# A minibinder against ribosomal protein uL29, one mutation at a time

The target is the bacterial large ribosomal subunit protein uL29: MLKVKDLLSLGADELKDKATKMKKELMQLRFQSMTGKLERQTAMRETKRDIARILTVIHQKNREKSK

The starting design is a minibinder of 94 residues: HYAAIKAIHINVRERMAAVTRSEARASGLSPAFVRRKIRETDRAVKENLALGARELGKAGGKAEKEAVLDAATQRLKGLLLDIHEEIVKASLNQ

Co-folded model of the target and the binder:
Amino acid sequence: MLKVKDLLSLGADELKDKATKMKKELMQLRFQSMTGKLERQTAMRETKRDIARILTVIHQKNREKSK
Amino acid sequence: HYAAIKAIHINVRERMAAVTRSEARASGLSPAFVRRKIRETDRAVKENLALGARELGKAGGKAEKEAVLDAATQRLKGLLLDIHEEIVKASLNQ
């Protein structure tokens, strides 16, 4: 589980790469669920939450740059 | 087996369309971009299903038919993950 504090230390490009990779992982989990092969049902929820945290930090950094 | 392969492809097509629209709404992607990605998904699903159906017709036994279903499903996954990655990159570059 990602912490917002740790994400704030990453650059914008690093955060975008991390979000891209995690959205790809979420899509892989969705395919596993659709085919009945998803072993851990909480994995999708945990991944969705981590993506939301990354996006929140990206938006926060963008707002701070605009000032 | 044919019913299963078709159901998987239809379900995945619908879910991919929903994901594409959700990403576009959240990120302000153009309607033209969204329509293009949905068309790419529909084409990939149609072609992969046609290939899988032909392979099922050639398969002799249950184990071979199950292998065809699994291969078609993994092929579909790869195709749509590639399209999804393009959508995600476009979303994050807004």
């Amino acid at each position: 589980m990602l912490k917002v504090k740790d994400l704030l230390s990453l650059g914008a490009d690093e955060l975008k790469d991390k979000a891209t990779k995690m959205k790809k992982e979420l899509m892989q989990l969705r395919f596993q669920s659709m085919t009945g092969k998803l072993e851990r049902q909480t994995a999708m929820r945990e991944t969705k939450r981590d993506i939301a945290r990354i996006l929140t930090v990206i938006h926060q950094k963008n707002r701070e740059k605009s000032k | 087996h044919y019913a299963a392969i078709k159901a998987i492809h239809i379900n995945v097509r619908e879910r991919m369309a929903a994901v594409t629209r959700s990403e576009a709404r959240a990120s302000g992607l153009s309607p033209a971009f969204v329509r293009r990605k949905i068309r790419e998904t529909d084409r990939a699903v149609k072609e992969n299903l046609a290939l899988g159906a032909r392979e099922l017709g050639k398969a002799g036994g249950k184990a071979e038919k199950e292998a065809v279903l699994d291969a078609a499903t993994q092929r579909l996954k790869g195709l749509l993950l590639d399209i999804h990655e393009e959508i995600v990159k476009a979303s994050l570059n807004q």

The site is a mostly helical stretch of the target, running roughly from A19 to K37. Target M27, F31 and M34 form a hydrophobic strip on successive turns, with the positively charged K23, K24, R30 and K37 around it. All structures and effects on binding described here are predictions, and none has been measured.

The starting binder meets this site with its first and third helices. From helix 1, V12, R15 and V19 lie along the hydrophobic strip, and E23 forms a salt bridge with target K23. From helix 3, K77, L80 and L81 gather around target F31, while H84, V88 and L92 continue past target M27 and K23 toward T20 and A19. At the opposite end, binder D70 pairs with target K37.

Each step makes one mutation in the reference, meaning the best design so far, and is judged against it.

## Helix 3 opposite target K23 and K24

Step 1 is H84W, and the modelled interface improves greatly. Binder H84 rests against target K23 and M27. The tryptophan keeps the contact with M27, lies against target K24 and makes a hydrogen bond to the backbone of K23. An indole offers a broad surface to methionine and to the hydrocarbon stem of lysine, along with an NH that can donate to a carbonyl. That combination probably explains the gain. The design with W84 becomes the reference.

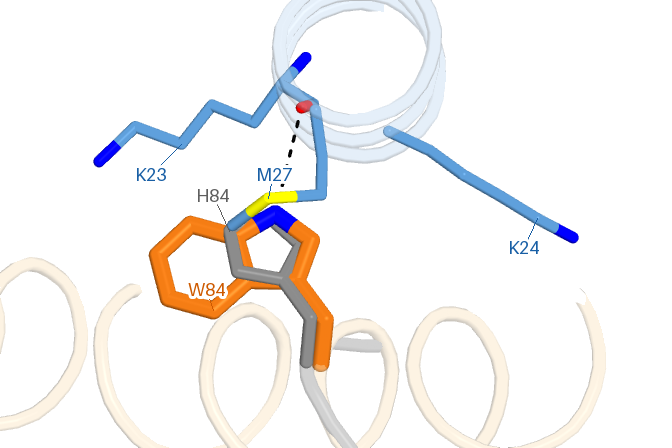
H84W with target K23, K24 and M27, showing the old side chain in gray, the new one in orange and the target residues in blue. These views use one predicted model apiece and draw its polar contacts as dashes; the discussion ignores those that don't recur across predictions.

Step 2, I87V, leaves the modelled interface essentially unchanged. Although position 87 lies on binder helix 3 beside interface residues, neither isoleucine nor the slightly smaller valine stays in contact with the target. The reference keeps I87.

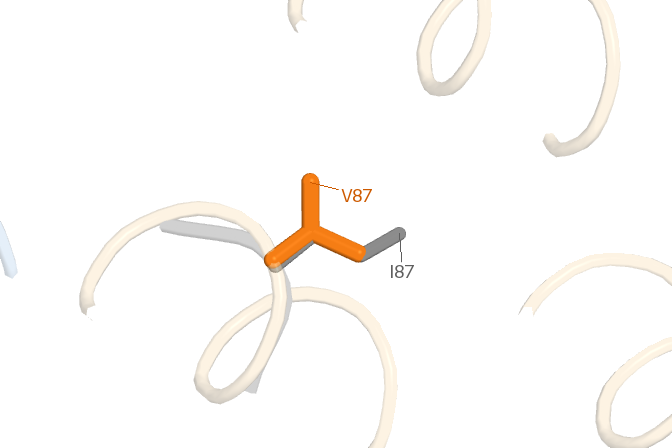
I87V, with no target residue near enough to be drawn.

With E85R in step 3, the modelled interface deteriorates sharply. In the current reference, binder E85 forms a salt bridge with target K24. Arginine reverses the charge, which would be expected to turn attraction into repulsion. The mutant cannot be placed reliably on the target, however, so this reading rests on the glutamate's contact alone. E85 stays.

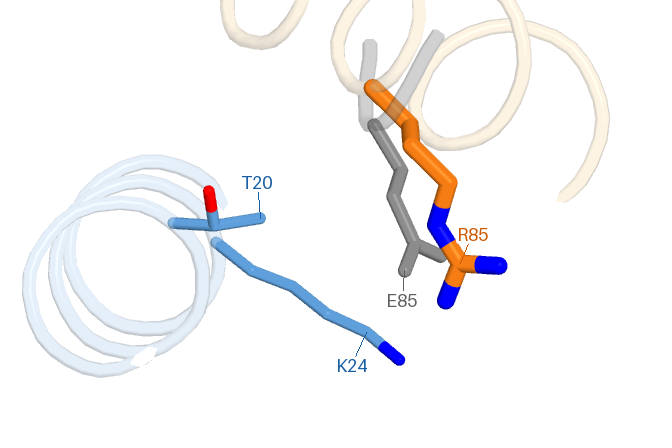
E85R beside target T20 and K24.

## Helix 1 opposite target M27 and R30

Step 4 introduces V19L, and the modelled interface holds level. Binder V19 touches target M27 and R30, and leucine meets the same partners. The longer hydrophobic side chain appears to fit without adding anything useful, and the mutation is not carried forward.

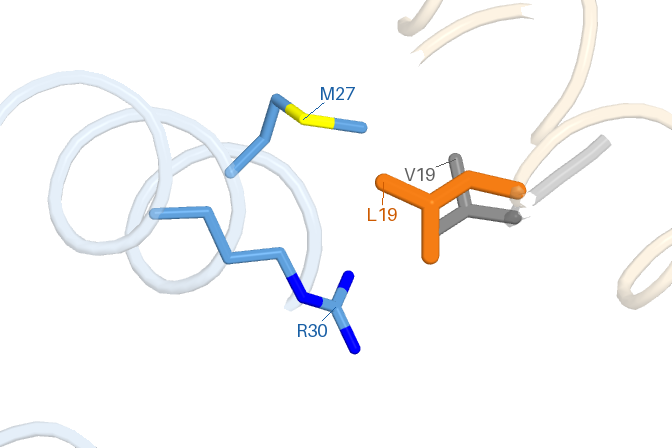
V19L beside target M27 and R30.

## The end of helix 3 around target T20

Step 5 makes K89S, and the modelled interface deteriorates severely. Binder K89 leans on target T20, whereas serine has no lasting contact with the target. Lysine is easily thought of as just a charge, but its long stem is also a packing surface. Serine is probably too short to supply that surface, and its weaker preference for helices may add to the cost. The reference retains K89.

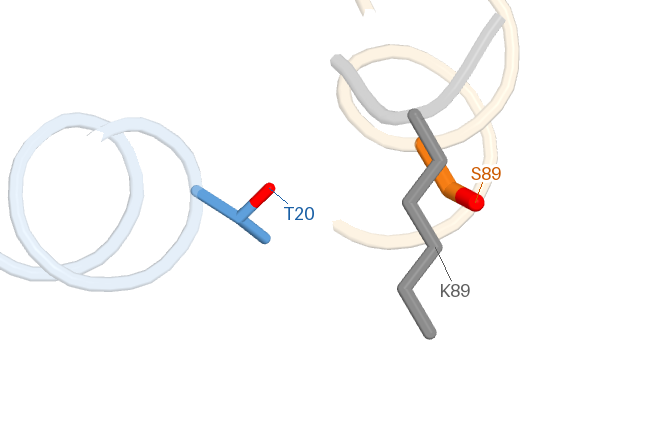
K89S beside target T20.

L92Y, in step 6, also causes a large deterioration of the modelled interface. Binder L92 nestles against target K16, A19 and T20. Tyrosine keeps A19 and reaches target L55, but gives up K16 and T20. The long, rigid ring seems unable to sit where leucine does, and reaching a new hydrophobic partner does not make up for that. The tyrosine is dropped.

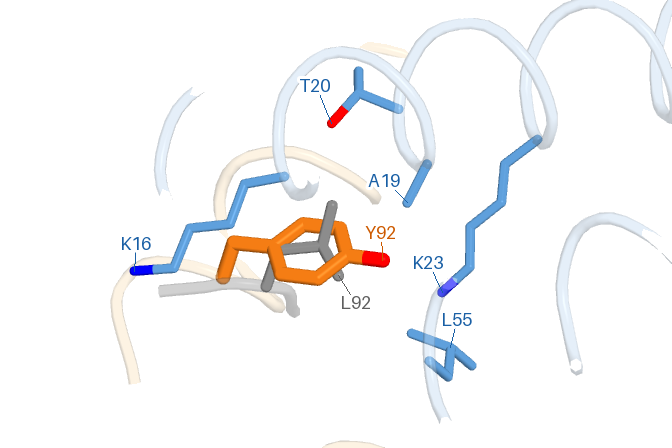
L92Y among target K16, A19, T20, K23 and L55.

Step 7 tries L92E at the same position, and again the modelled interface deteriorates greatly. Glutamate touches target T20 and hydrogen-bonds to it, but the contacts with target K16 and A19 disappear, and binder K89 loses its own contact with T20. Taken with the tyrosine result, this suggests that the position suits a compact hydrophobic side chain, whose fit is worth more than an added hydrogen bond. L92 remains.

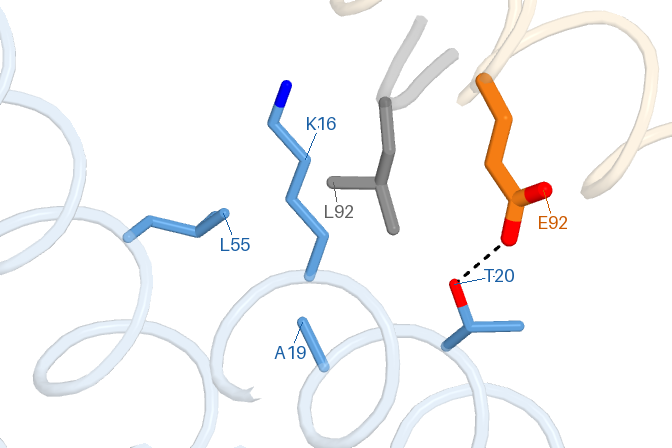
L92E among target K16, A19, T20 and L55.

## Along the hydrophobic strip

In step 8, K77M improves the modelled interface. In the reference, binder K77 lies against target F31 and hydrogen-bonds to target T35. Methionine stays on F31 and replaces the hydrogen bond with a packing contact to T35. A turn further along helix 3, binder L81 gains a contact with target K24.

Methionine has much of lysine's length and flexibility without its charge. One plausible reading is that a neutral side chain is easier to shelter beside F31, on a target surface that is already rich in positive charge. The reference now carries H84W/K77M.

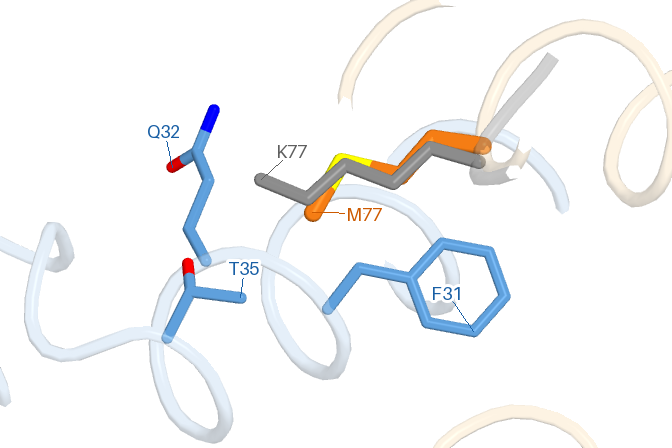
K77M beside target F31, Q32 and T35.

Step 9 is the reversion W84H, and the modelled interface deteriorates. Histidine returns to its contacts with target K23 and M27, without the backbone hydrogen bond or the contact with target K24. The loss spreads: binder L81 no longer touches K24, and binder E85 loses its salt bridge to it. Tryptophan may therefore help hold this target lysine where neighbouring binder residues can use it. W84 is kept, having been favored with either lysine or methionine at position 77.

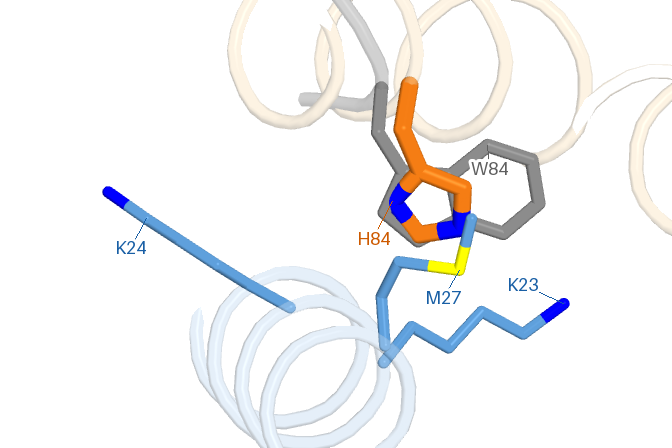
W84H with target K23, K24 and M27.

After V12T in step 10, the modelled interface is about as good as before. On binder helix 1, V12 touches target F31 and M34. Threonine, similar in shape but with a hydroxyl in place of a methyl, keeps only F31, and the contact between binder L81 and target K24 also lapses. Neither lost contact seems to matter much. With no gain, the reference keeps V12.

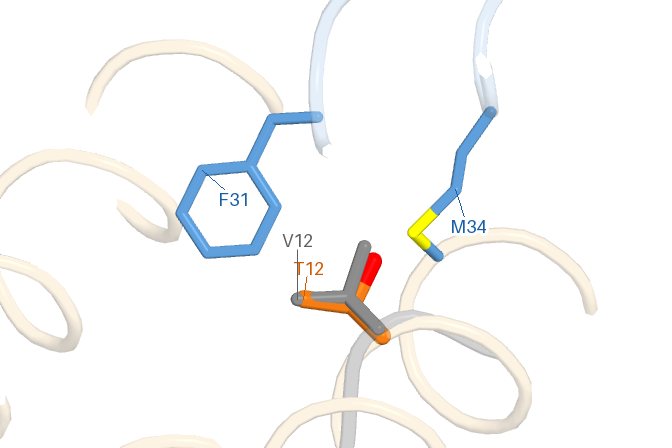
V12T beside target F31 and M34.

## Helices 1 and 2 behind the contact face

Step 11 makes V45L, and the modelled interface deteriorates. Position 45 is on binder helix 2, and neither side chain has a persistent contact with the target, so the contacts do not explain the result. A larger residue might disturb how the binder's helices fit together, but that is conjecture. V45 stays.

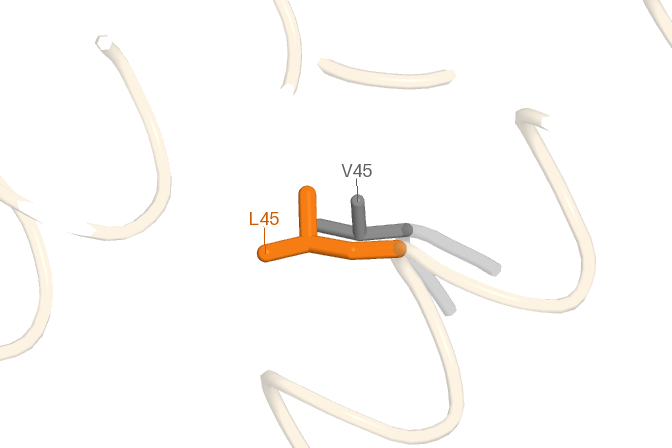
V45L, with no target residue close enough to appear.

Step 12, T20S in the binder, makes no appreciable difference to the modelled interface. This threonine belongs to helix 1 and is distinct from target T20. Neither it nor the serine engages the target consistently, and the mutation is set aside.

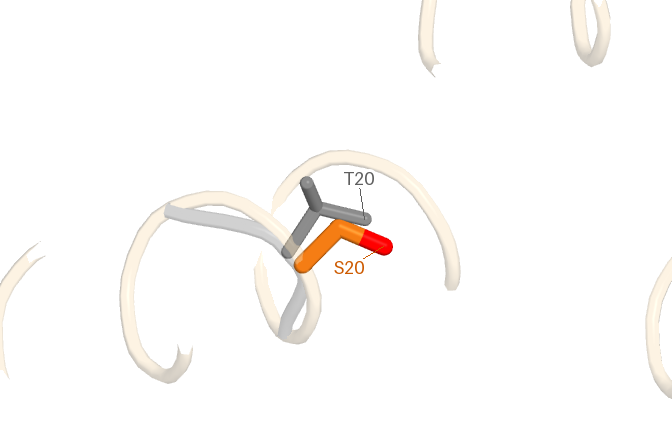
Binder T20S, with no target residue within drawing range.

The modelled interface is likewise steady under R21K in step 13. The exchange preserves a positive charge on binder helix 1, where neither residue maintains a target contact. Binder L81 again loses touch with target K24 at no evident cost, which supports the view that this particular contact is dispensable. The reference retains R21.

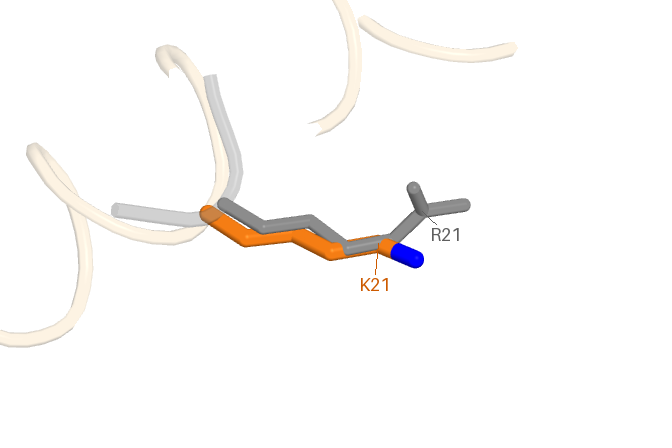
R21K, with no target residue near enough to show.

## The middle of the contact face

Step 14 repeats E85R, now with M77 present, and the modelled interface deteriorates sharply. Binder E85 both lies against target K24 and forms a salt bridge with it. Arginine does neither and only grazes target T20. The same large loss in two backgrounds suggests that charge pairing with K24 matters, although a reversal cannot separate lost attraction from added repulsion. E85 is kept.

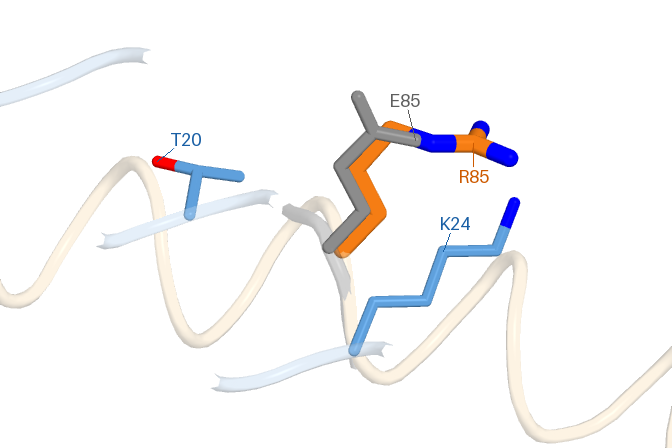
E85R with target T20 and K24.

With L81G in step 15, the modelled interface deteriorates. Binder L81 sits in the middle of the site, against target K24, M27, Q28 and F31. Glycine has no side chain and retains only a faint contact with K24. New interactions appear elsewhere, a salt bridge from binder D82 to target K24 and a backbone hydrogen bond between binder L92 and target K16, but they do not compensate. The likely cost is a gap in the hydrophobic packing, perhaps compounded by glycine's tendency to loosen helices. L81 remains.

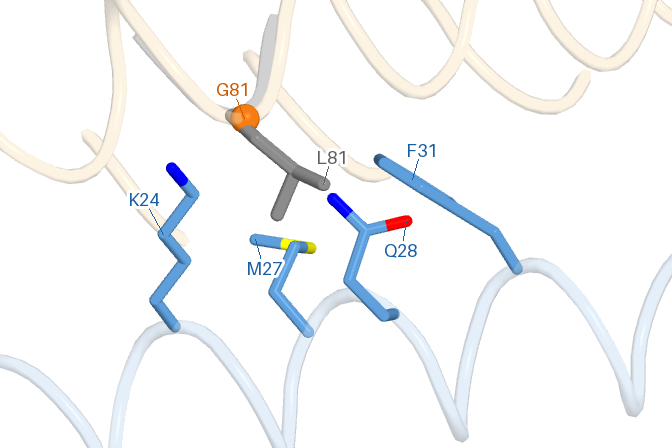
L81G among target K24, M27, Q28 and F31.

Step 16 returns to V19L and leaves the modelled interface much as it is. In this reference, binder V19 touches only target M27, and leucine adds target R30. The extra contact brings no clear benefit, in agreement with step 4: either aliphatic residue seems to cover M27 adequately. Valine stays in the reference.

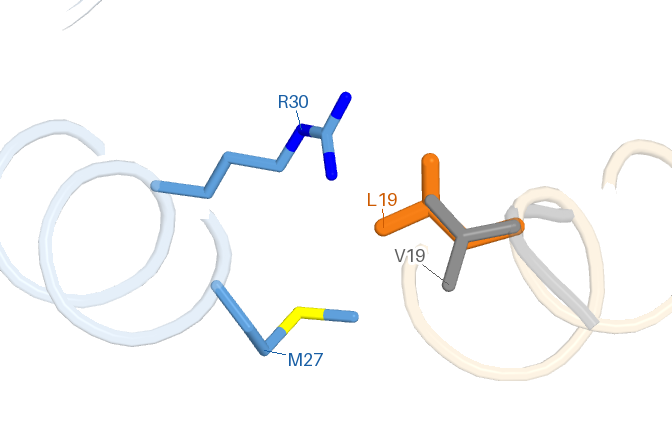
V19L with target M27 and R30.

## From the loop along helix 3 to target F31

G60S, in step 17, has no notable effect on the modelled interface. Position 60 lies in the binder loop leading into helix 3, and neither glycine nor serine holds a contact with the target. The contact between binder L81 and target K24 drops out once more without apparent consequence. The serine is not adopted.

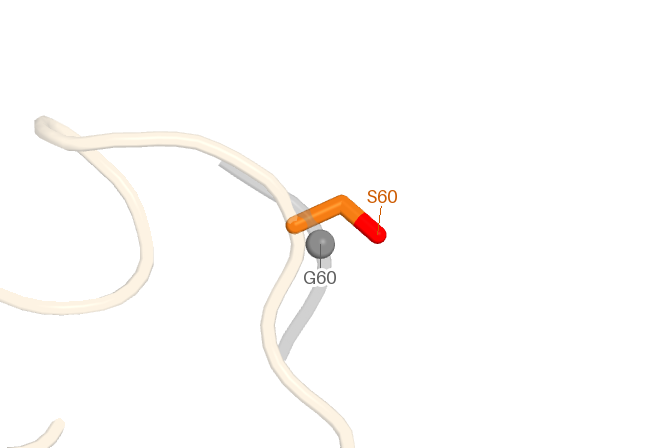
G60S, with no target residue close enough to be drawn.

Step 18 is K62R, and the modelled interface stays level. One long, positive side chain replaces another near the start of binder helix 3, where neither settles against the target. The reference keeps K62.

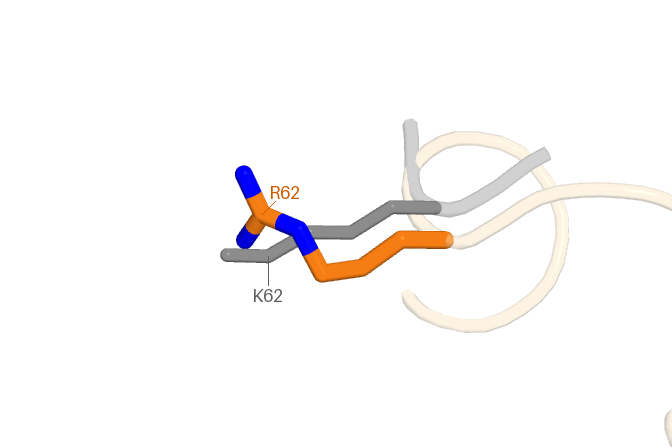
K62R, with no target residue near enough to appear.

Step 19 makes M77Q, and the modelled interface is about the same. Binder M77 touches target F31 and T35, while glutamine keeps only F31. This refines the lesson of step 8. Since polar glutamine does about as well as methionine, neither strong hydrophobicity nor contact with T35 is likely to explain the advantage over lysine. What the two share is a fairly long, flexible side chain without a charge. M77 is retained.

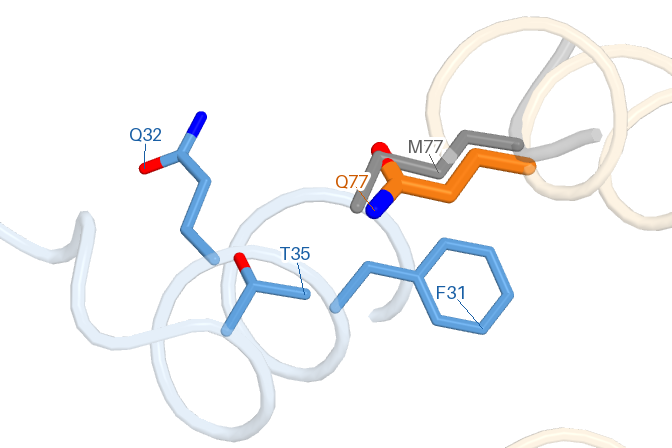
M77Q beside target F31, Q32 and T35.

## The interface as a whole

The best design overall carries H84W/K77M: HYAAIKAIHINVRERMAAVTRSEARASGLSPAFVRRKIRETDRAVKENLALGARELGKAGGKAEKEAVLDAATQRLMGLLLDIWEEIVKASLNQ

Its modelled interface is greatly improved over that of the starting design and is predicted with confidence. H84W supplies a large gain, and K77M a further, more moderate one.

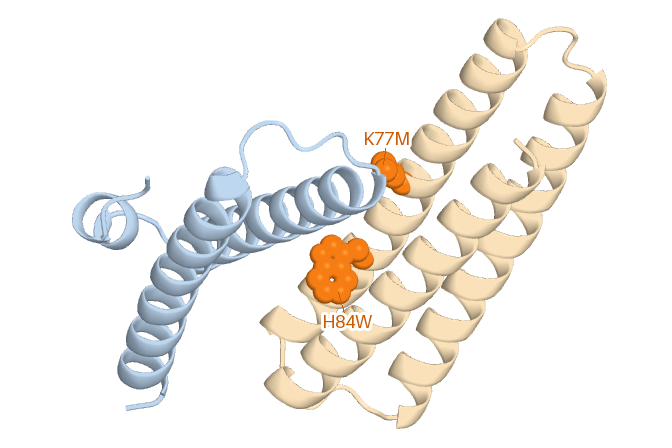
The whole final complex, with the target in pale blue, the binder in pale orange and the side chains introduced by H84W/K77M as orange spheres.

The predictions favor a binder that covers the target's hydrophobic strip and makes use of the lysines beside it, with helix 3 carrying most of the interface. At binder position 84, they prefer tryptophan to histidine, as it spans target K24 and M27 while hydrogen-bonding to the backbone of K23. They favor leucine at 81 to fill the middle of the site, glutamate at 85 to pair with target K24, and a long, neutral side chain such as methionine or glutamine at 77, against target F31. Around target K16, A19 and T20, they favor the reach of lysine at binder 89 and the compact hydrophobic shape of leucine at 92.

Helix 1 appears more tolerant, accepting valine or threonine at 12 and valine or leucine at 19. Binder R15, L80 and V88 add packing, E23 and D70 pair with target lysines, and N93 hydrogen-bonds to target K16, but no step tests their importance.

The changes to avoid, on these predictions, are a positive charge at binder 85 or 77, a much shorter side chain at 81 or 89, and a bulky aromatic or an acid at 92. Positions off the contact face also call for care: conservative mutations there are mostly neutral, but leucine at 45 harms the modelled interface without any lasting contact with the target.